Scientist: What is the target, and where does the binder sit?

Colleague: It is an IrrE N-terminal-like domain-containing protein from Lactobacillaceae. The site is mostly helical, with some strand and loop, and mixes hydrophobic and charged side chains. All structures and outcomes here are computed predictions, not laboratory measurements.

Scientist: The target sequence is: MKLPKQVKVSGIIYSIVEKKHPEDEGHTVWGFTDYEISKIYIRKGLSEQKKRQTLMHELVHAMLHEAGEDERCNDESIVNPLGNMLDQVLQDNPELINR

The starting 94-residue minibinder is: NEEEDEEALRTLMKVMIIIIRAIENPEEFSPEEIEERISRAFDKISSSRAERFLRSLIRRLEEFRRSSEDEKLRRRISSIIEGSREVLEKLERQ

Co-folded model of the target and the binder:
């Protein structure tokens, strides 16, 4: 399964870009959400399942940010479990993935 | 079909935003208000898809609640489950 190229979050279109070494403050990460330019970066070398899982995680960052939660959108203690739940619901409903 | 699949993805994103807001603002989101908002989010997909999503969502919310040691968070998740169950029960009666 390939990652989508774009996802609309509260009316804002986020571009999804695979990058060999996405960096957050100089450290290589699996994914990174740049709210200012509406881009989500996913590490190229991940398995397809890990890419999807990482994308779900980054989408929660974007959802919180676009909902006006400026401080909480970077709170991993909230983002992690919500991202896992989003990924699990998508896996439970394979028809959503068979596009 | 592809249009129906696209509407289902959009619906899931809307529901996730409702859940996020309910967790962050529990005083603004009673179970009744959560039920109303989730019900409206499903207005463009079939009842059978809405039922499948809700069963899956509730199961995963119950798992999330079980794994949480924070009593405040557990109560917020319980409220979301209650609202979600009301929507599911209404769909099952149709």
């Amino acid at each position: 399964m390939k990652l989508p190229k774009q996802v609309k979050v509260s009316g804002i279109i986020y571009s999804i870009v695979e990058k060999k070494h996405p960096e957050d403050e100089g450290h290589t990460v699996w994914g990174f959400t740049d709210y200012e330019i509406s881009k989500i970066y996913i590490r190229k070398g991940l398995s397809e399942q890990k890419k999807r899982q990482t994308l779900m995680h980054e989408l929660v960052h974007a959802m919180l940010h676009e909902a006006g939660e400026d401080e909480r959108c970077n709170d991993e203690s909230i983002v992690n479990p919500l991202g896992n739940m989003l990924d699990q619901v998508l896996q439970d409903n394979p028809e959503l993935i068979n596009r | 079909n592809e249009e129906e699949d696209e509407e289902a993805l959009r619906t899931l994103m809307k529901v996730m935003i409702i859940i996020i807001r309910a967790i962050e603002n529990p005083e603004e989101f009673s179970p009744e208000e959560i039920e109303e908002r989730i019900s409206r989010a499903f207005d463009k997909i079939s009842s059978s898809r809405a039922e499948r999503f809700l069963r899956s969502l509730i199961r995963r919310l119950e798992e999330f609640r079980r794994s949480s040691e924070d009593e405040k968070l557990r109560r917020r998740i319980s409220s979301i489950i209650e609202g979600s169950r009301e929507v599911l029960e209404k769909l099952e009666r149709q």

Each mutant is compared with the best design so far, the template. What does swapping the binder's aspartate 5 to asparagine do?

Colleague: It is predicted to be advantageous, and becomes the template. The start has no reliable placement, whereas Asn5, in helix 1, hydrogen-bonds to the target's Glu95 backbone and rests against Glu95 and Leu96. Removing a negative charge beside a glutamate plausibly helps.

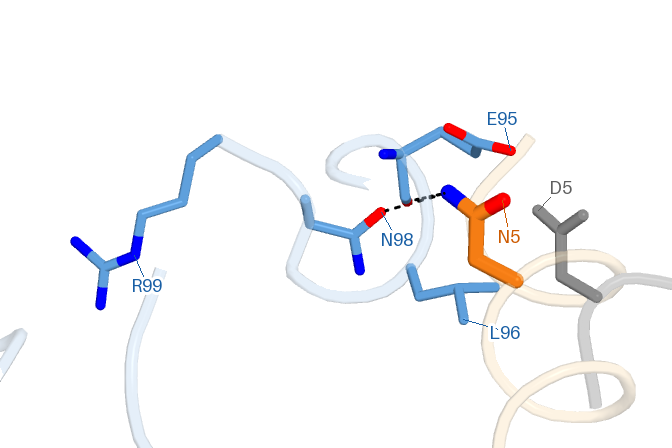
Aspartate 5 to asparagine near target Glu95 and Leu96, with the old side chain gray, the new orange and target residues blue. Throughout, dashed lines are the polar contacts of just the one model drawn; the text counts only contacts that most of the models share.

Scientist: And leucine 57 to methionine with arginine 60 to glutamine?

Colleague: That pair is predicted to be damaging. In helix 3, Leu57 grazes target Val89, while Arg60 lies across Met85, Gln88 and Val89 and forms a salt bridge with Asp92. The mutant cannot be placed confidently. Losing the bridge may matter, but neither swap is isolated.

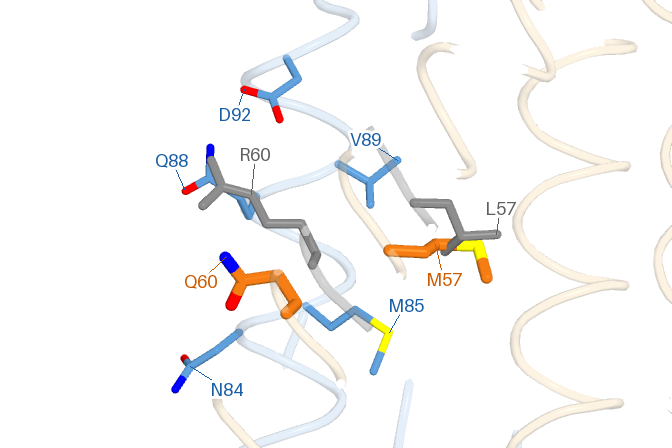
Leucine 57 to methionine and arginine 60 to glutamine near target Val89 and Asp92.

Scientist: What about leucine 12 to methionine with isoleucine 20 to arginine?

Colleague: The prediction is damaging, with no dependable pose. In helix 1, Leu12 meets target Leu86, Val89 and Leu90, and Ile20 meets target Met63 and Leu64. A charge probably suits that greasy surface poorly, though either swap could be responsible.

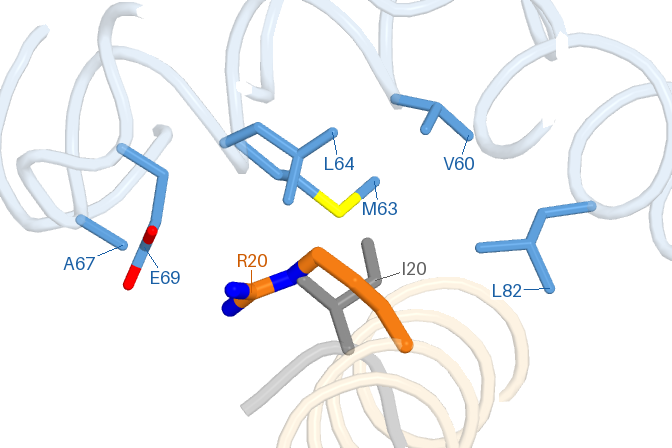
Isoleucine 20 to arginine near target Met63 and Leu64.

Scientist: Serine 56 to asparagine?

Colleague: This is predicted to be severely damaging. Ser56, in helix 3, sits against target Asp92 and hydrogen-bonds to it, while the mutant's placement is uncertain. The larger amide may not fit where the hydroxyl does.

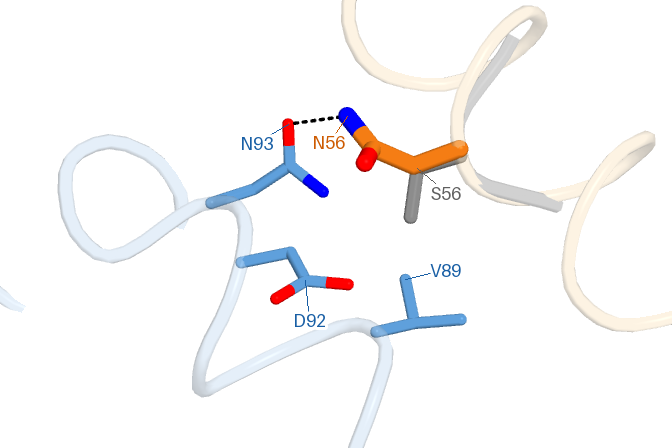
Serine 56 to asparagine near target Asp92.

Scientist: How about glutamate 24 to leucine with asparagine 25 to arginine?

Colleague: They are predicted to be tolerated, with no gain, so the template stays. Glu24, ending helix 1, pairs with target Arg72 but sits near the like-charged Glu69. Leu24 instead packs against both and Leu64. In the binder's loop, Asn25 only brushes target Glu69, whereas Arg25 forms a salt bridge with it and hydrogen-bonds to Ala67's backbone. Gains and losses may cancel.

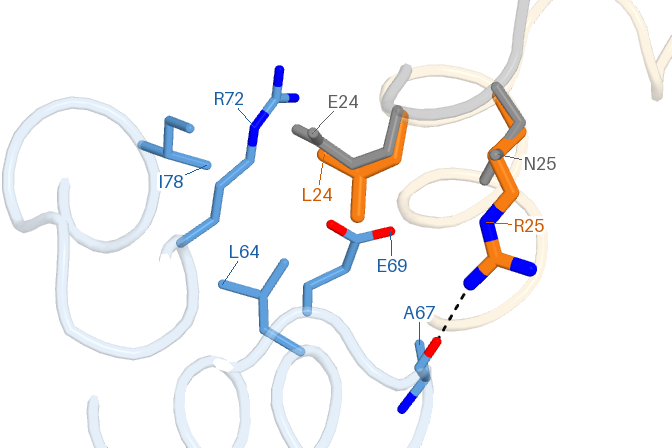
Glutamate 24 to leucine and asparagine 25 to arginine near target Glu69 and Arg72.

Scientist: Isoleucine 19 to leucine?

Colleague: It is predicted to be damaging, leaving no convincing pose. Ile19, in helix 1, only skims target Met85, so the contacts don't explain this.

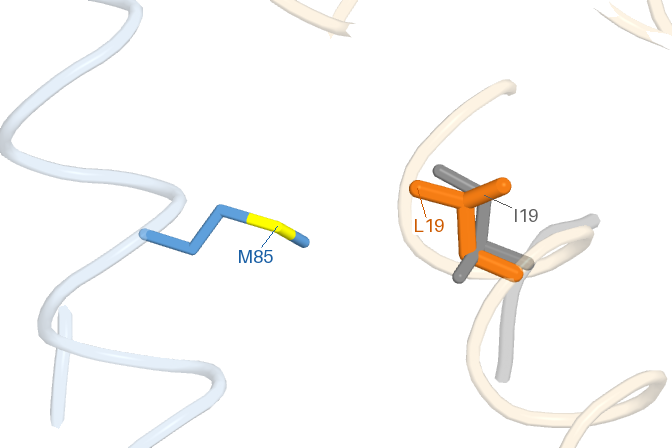
Isoleucine 19 to leucine near target Met85.

Scientist: What does isoleucine 17 to glutamate do?

Colleague: This swap is predicted to be advantageous and is kept. Like Ile17, Glu17 leans from helix 1 onto target Met63, but it adds a hydrogen bond to the target's Ser10 backbone. Its stem seems to preserve packing while its tip finds a polar partner.

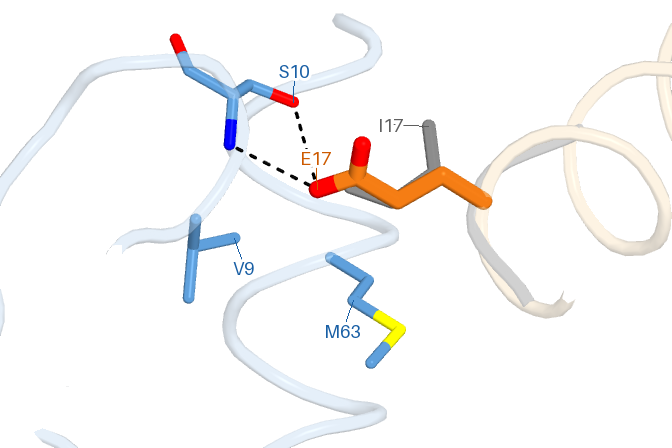
Isoleucine 17 to glutamate near target Ser10 and Met63.

Scientist: Arginine 49 to glutamine?

Colleague: Predicted to be tolerated but no better, it is not kept. Arg49, in helix 3, lightly touches target Glu95 and Leu96, and Gln49 only Glu95, so little seems at stake.

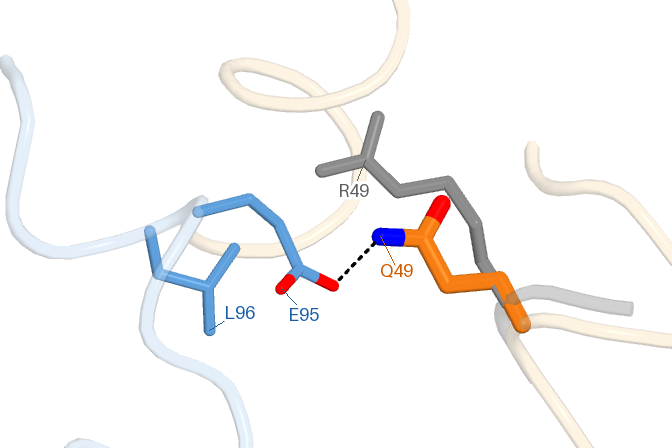
Arginine 49 to glutamine near target Glu95 and Leu96.

Scientist: And arginine 52 to serine with phenylalanine 53 to isoleucine?

Colleague: Together they are predicted to be advantageous, and both enter the template. In helix 3, position 52 trades a salt bridge with target Glu95 for a hydrogen bond to Asn93. Ile53 keeps phenylalanine's packing against target Leu96 but not Asn93. Binder Ser56 and Leu57 gain contact with target Val89 as binder Arg60 loses it, and Leu57 also reaches target Met85. Smaller side chains may let the helix settle differently, but neither swap can take sole credit.

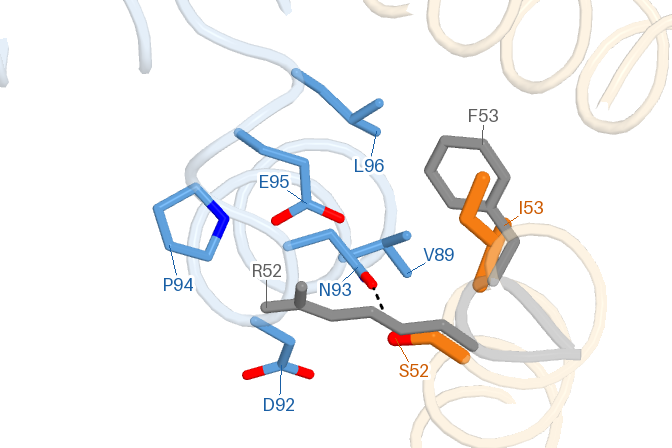
Arginine 52 to serine and phenylalanine 53 to isoleucine near target Asn93, Glu95 and Leu96.

Scientist: What about glutamate 24 to lysine with leucine 61 to glycine?

Colleague: That mutant is predicted to be damaging. Lys24 still touches target Glu69 and hydrogen-bonds to Ala67's backbone, but gives up Leu64 and the Arg72 salt bridge. In helix 3, Gly61 scarcely reaches target Met85, which leucine covers. Binder Leu57 and Phe64 lose target Met85 and Ile78 respectively, though Arg60 regains target Val89. The lost contacts or glycine's tendency to loosen helices could be responsible.

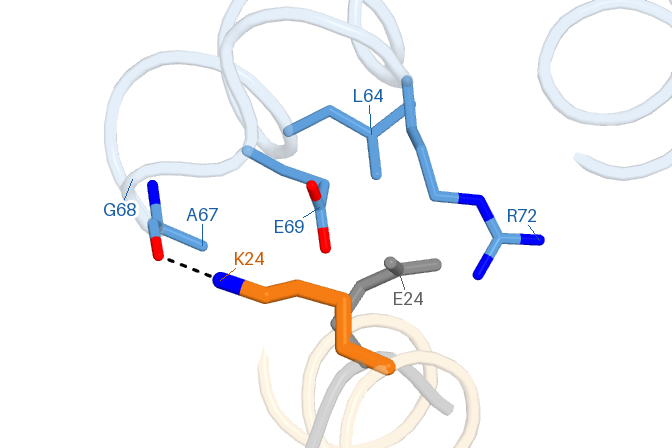
Glutamate 24 to lysine near target Ala67, Glu69 and Arg72.

Scientist: Leucine 9 to glycine?

Colleague: It is predicted to be tolerated, and the template stands. Leu9, in helix 1, only grazes target Leu90 and Leu96, and Gly9 still grazes Leu96. Leucine apparently contributes little here.

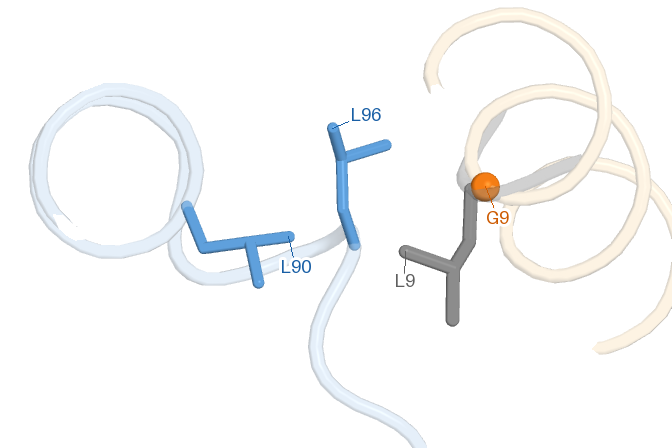
Leucine 9 to glycine near target Leu90 and Leu96.

Scientist: And glutamate 24 to leucine alone?

Colleague: The prediction is tolerated, with no real change, so it is left out. Leu24 keeps target Leu64 and Glu69, shedding both the attraction to Arg72 and the repulsion from Glu69, which may balance. Elsewhere, binder Met13 shifts from target Leu59 to Leu86, Glu17 gains a hydrogen bond to target Ser10, and Phe64 loses target Ile78.

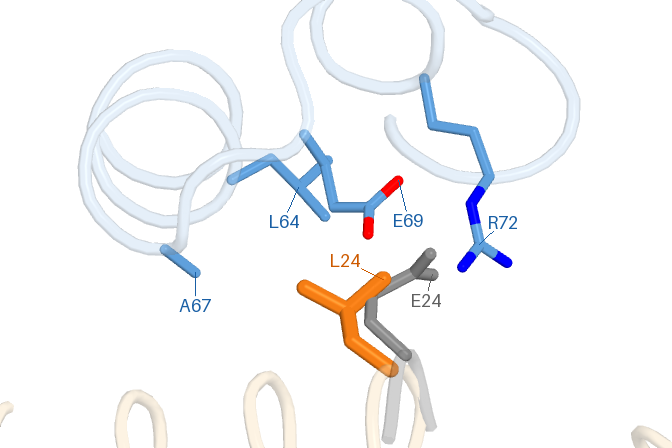
Glutamate 24 to leucine near target Leu64, Glu69 and Arg72.

Scientist: How about methionine 13 to leucine with leucine 61 to alanine?

Colleague: The pair is predicted to be advantageous and carries forward. Leu13, in helix 1, retains methionine's contacts with target Leu59 and Met63 and adds Leu86, while Ala61 largely releases target Met85. Binder Glu17 gains target Val9 and Arg60 gains target Val89, but binder Ser56, Leu57 and Phe64 lose Val89, Met85 and Ile78 respectively. A better fit at 13 may outweigh those losses, though the swaps aren't separated.

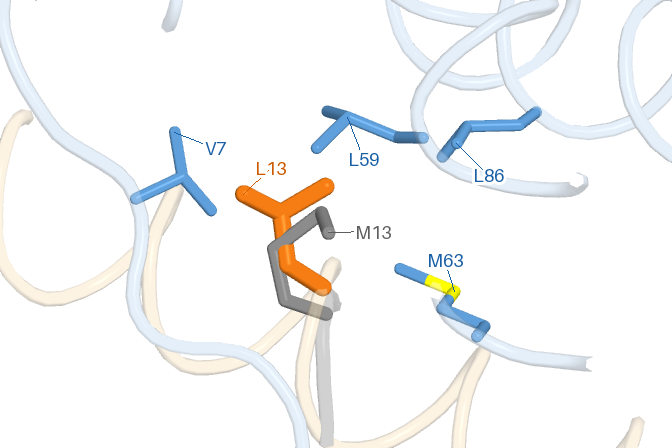
Methionine 13 to leucine near target Leu59, Met63 and Leu86.

Scientist: Glutamate 2 to leucine with methionine 16 to arginine?

Colleague: These helix 1 swaps are predicted to be highly damaging, and no reliable pose remains. Glu2 hardly meets target Arg99, but Met16 nestles among target Met63, Met85 and Leu86. Burying a charge there is the likelier cause, although unproven.

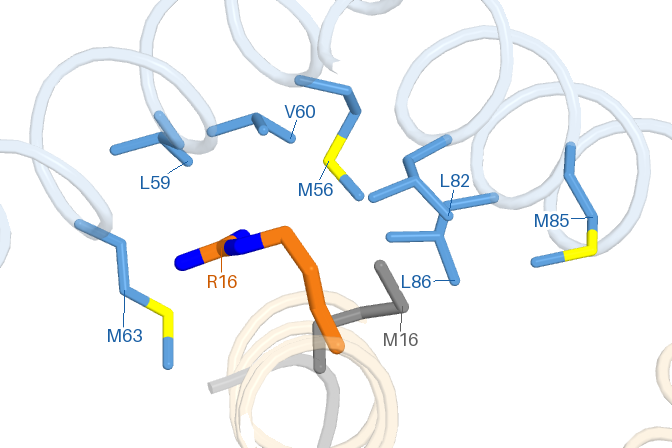
Methionine 16 to arginine near target Met63, Met85 and Leu86.

Scientist: Isoleucine 53 to asparagine?

Colleague: The prediction is severely damaging, with the placement uncertain. In this template Ile53 only brushes target Val89, Asn93 and Leu96, so contacts alone don't explain the size. Since phenylalanine and isoleucine both support a pose, hydrophobic character may matter.

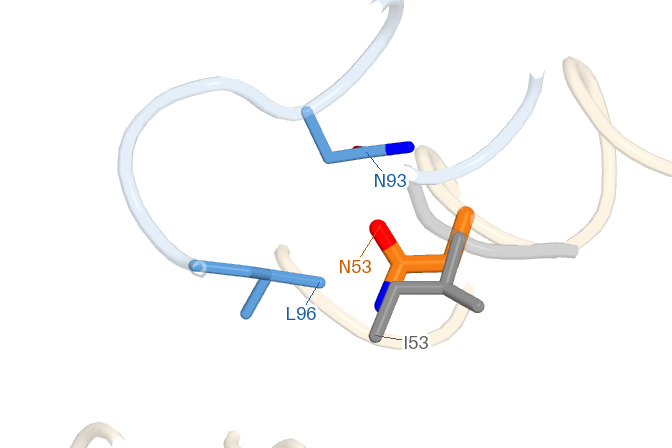
Isoleucine 53 to asparagine, laid onto the template's pose, near target Asn93 and Leu96.

Scientist: Leucine 9 to phenylalanine?

Colleague: It is predicted to be advantageous and is kept. Where leucine just reaches target Leu90 and Leu96, the ring presses against both and adds Met56. It probably fills space that leucine leaves empty, which would also explain why glycine costs nothing apparent.

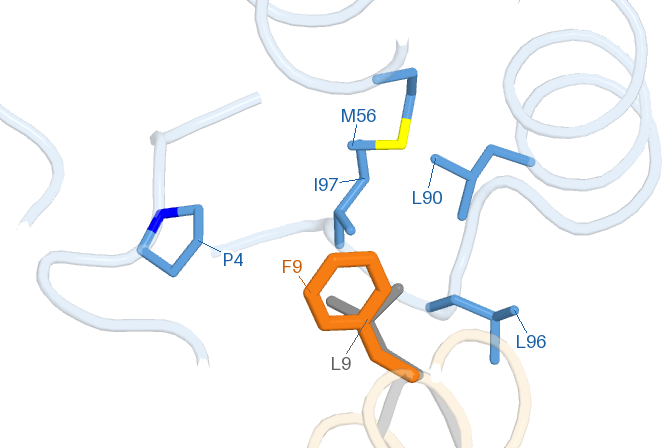
Leucine 9 to phenylalanine near target Met56, Leu90 and Leu96.

Scientist: Which design is best overall?

Colleague: The one carrying Asn5, Phe9, Leu13, Glu17, Ser52, Ile53 and Ala61. It is predicted to be far better than the start, with a confidently modelled interface: NEEENEEAFRTLLKVMEIIIRAIENPEEFSPEEIEERISRAFDKISSSRAESILRSLIRRAEEFRRSSEDEKLRRRISSIIEGSREVLEKLERQ

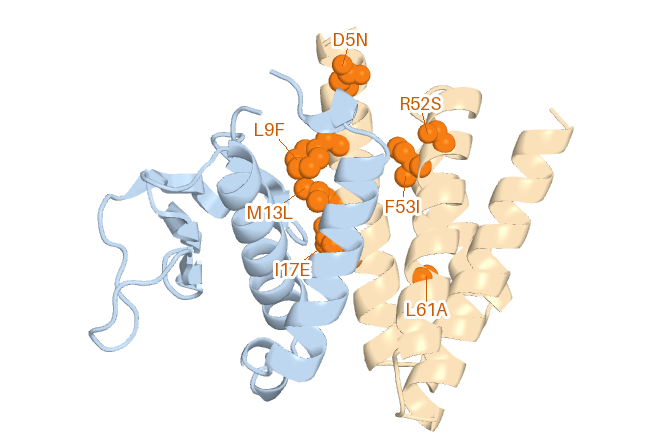
The final complex, with the target pale blue, the binder pale orange and side chains differing from the start as orange spheres.

Scientist: So what does this target want from a binder?

Colleague: The predictions favor a hydrophobic face on helix 1, made of Phe9, Leu12, Leu13, Met16, Ile19 and Ile20, over the target surface around Met63, Met85, Leu86 and Leu90. Hydrogen bonds flank it, from neutral Asn5 to target Glu95 and from Glu17 to target Ser10. On helix 3, they favor small Ser52 and Ser56 bonding to target Asn93 and Asp92, hydrophobic Ile53 against target Leu96, and Arg60 pairing with Asp92. Binder position 24 accepts leucine, and 49 accepts glutamine.

They disfavor asparagine at 53 or 56, and even leucine at 19. Arginine at 16 or 20, glutamine at 60, lysine at 24 and glycine at 61 also look worth avoiding, though that evidence comes only from paired swaps.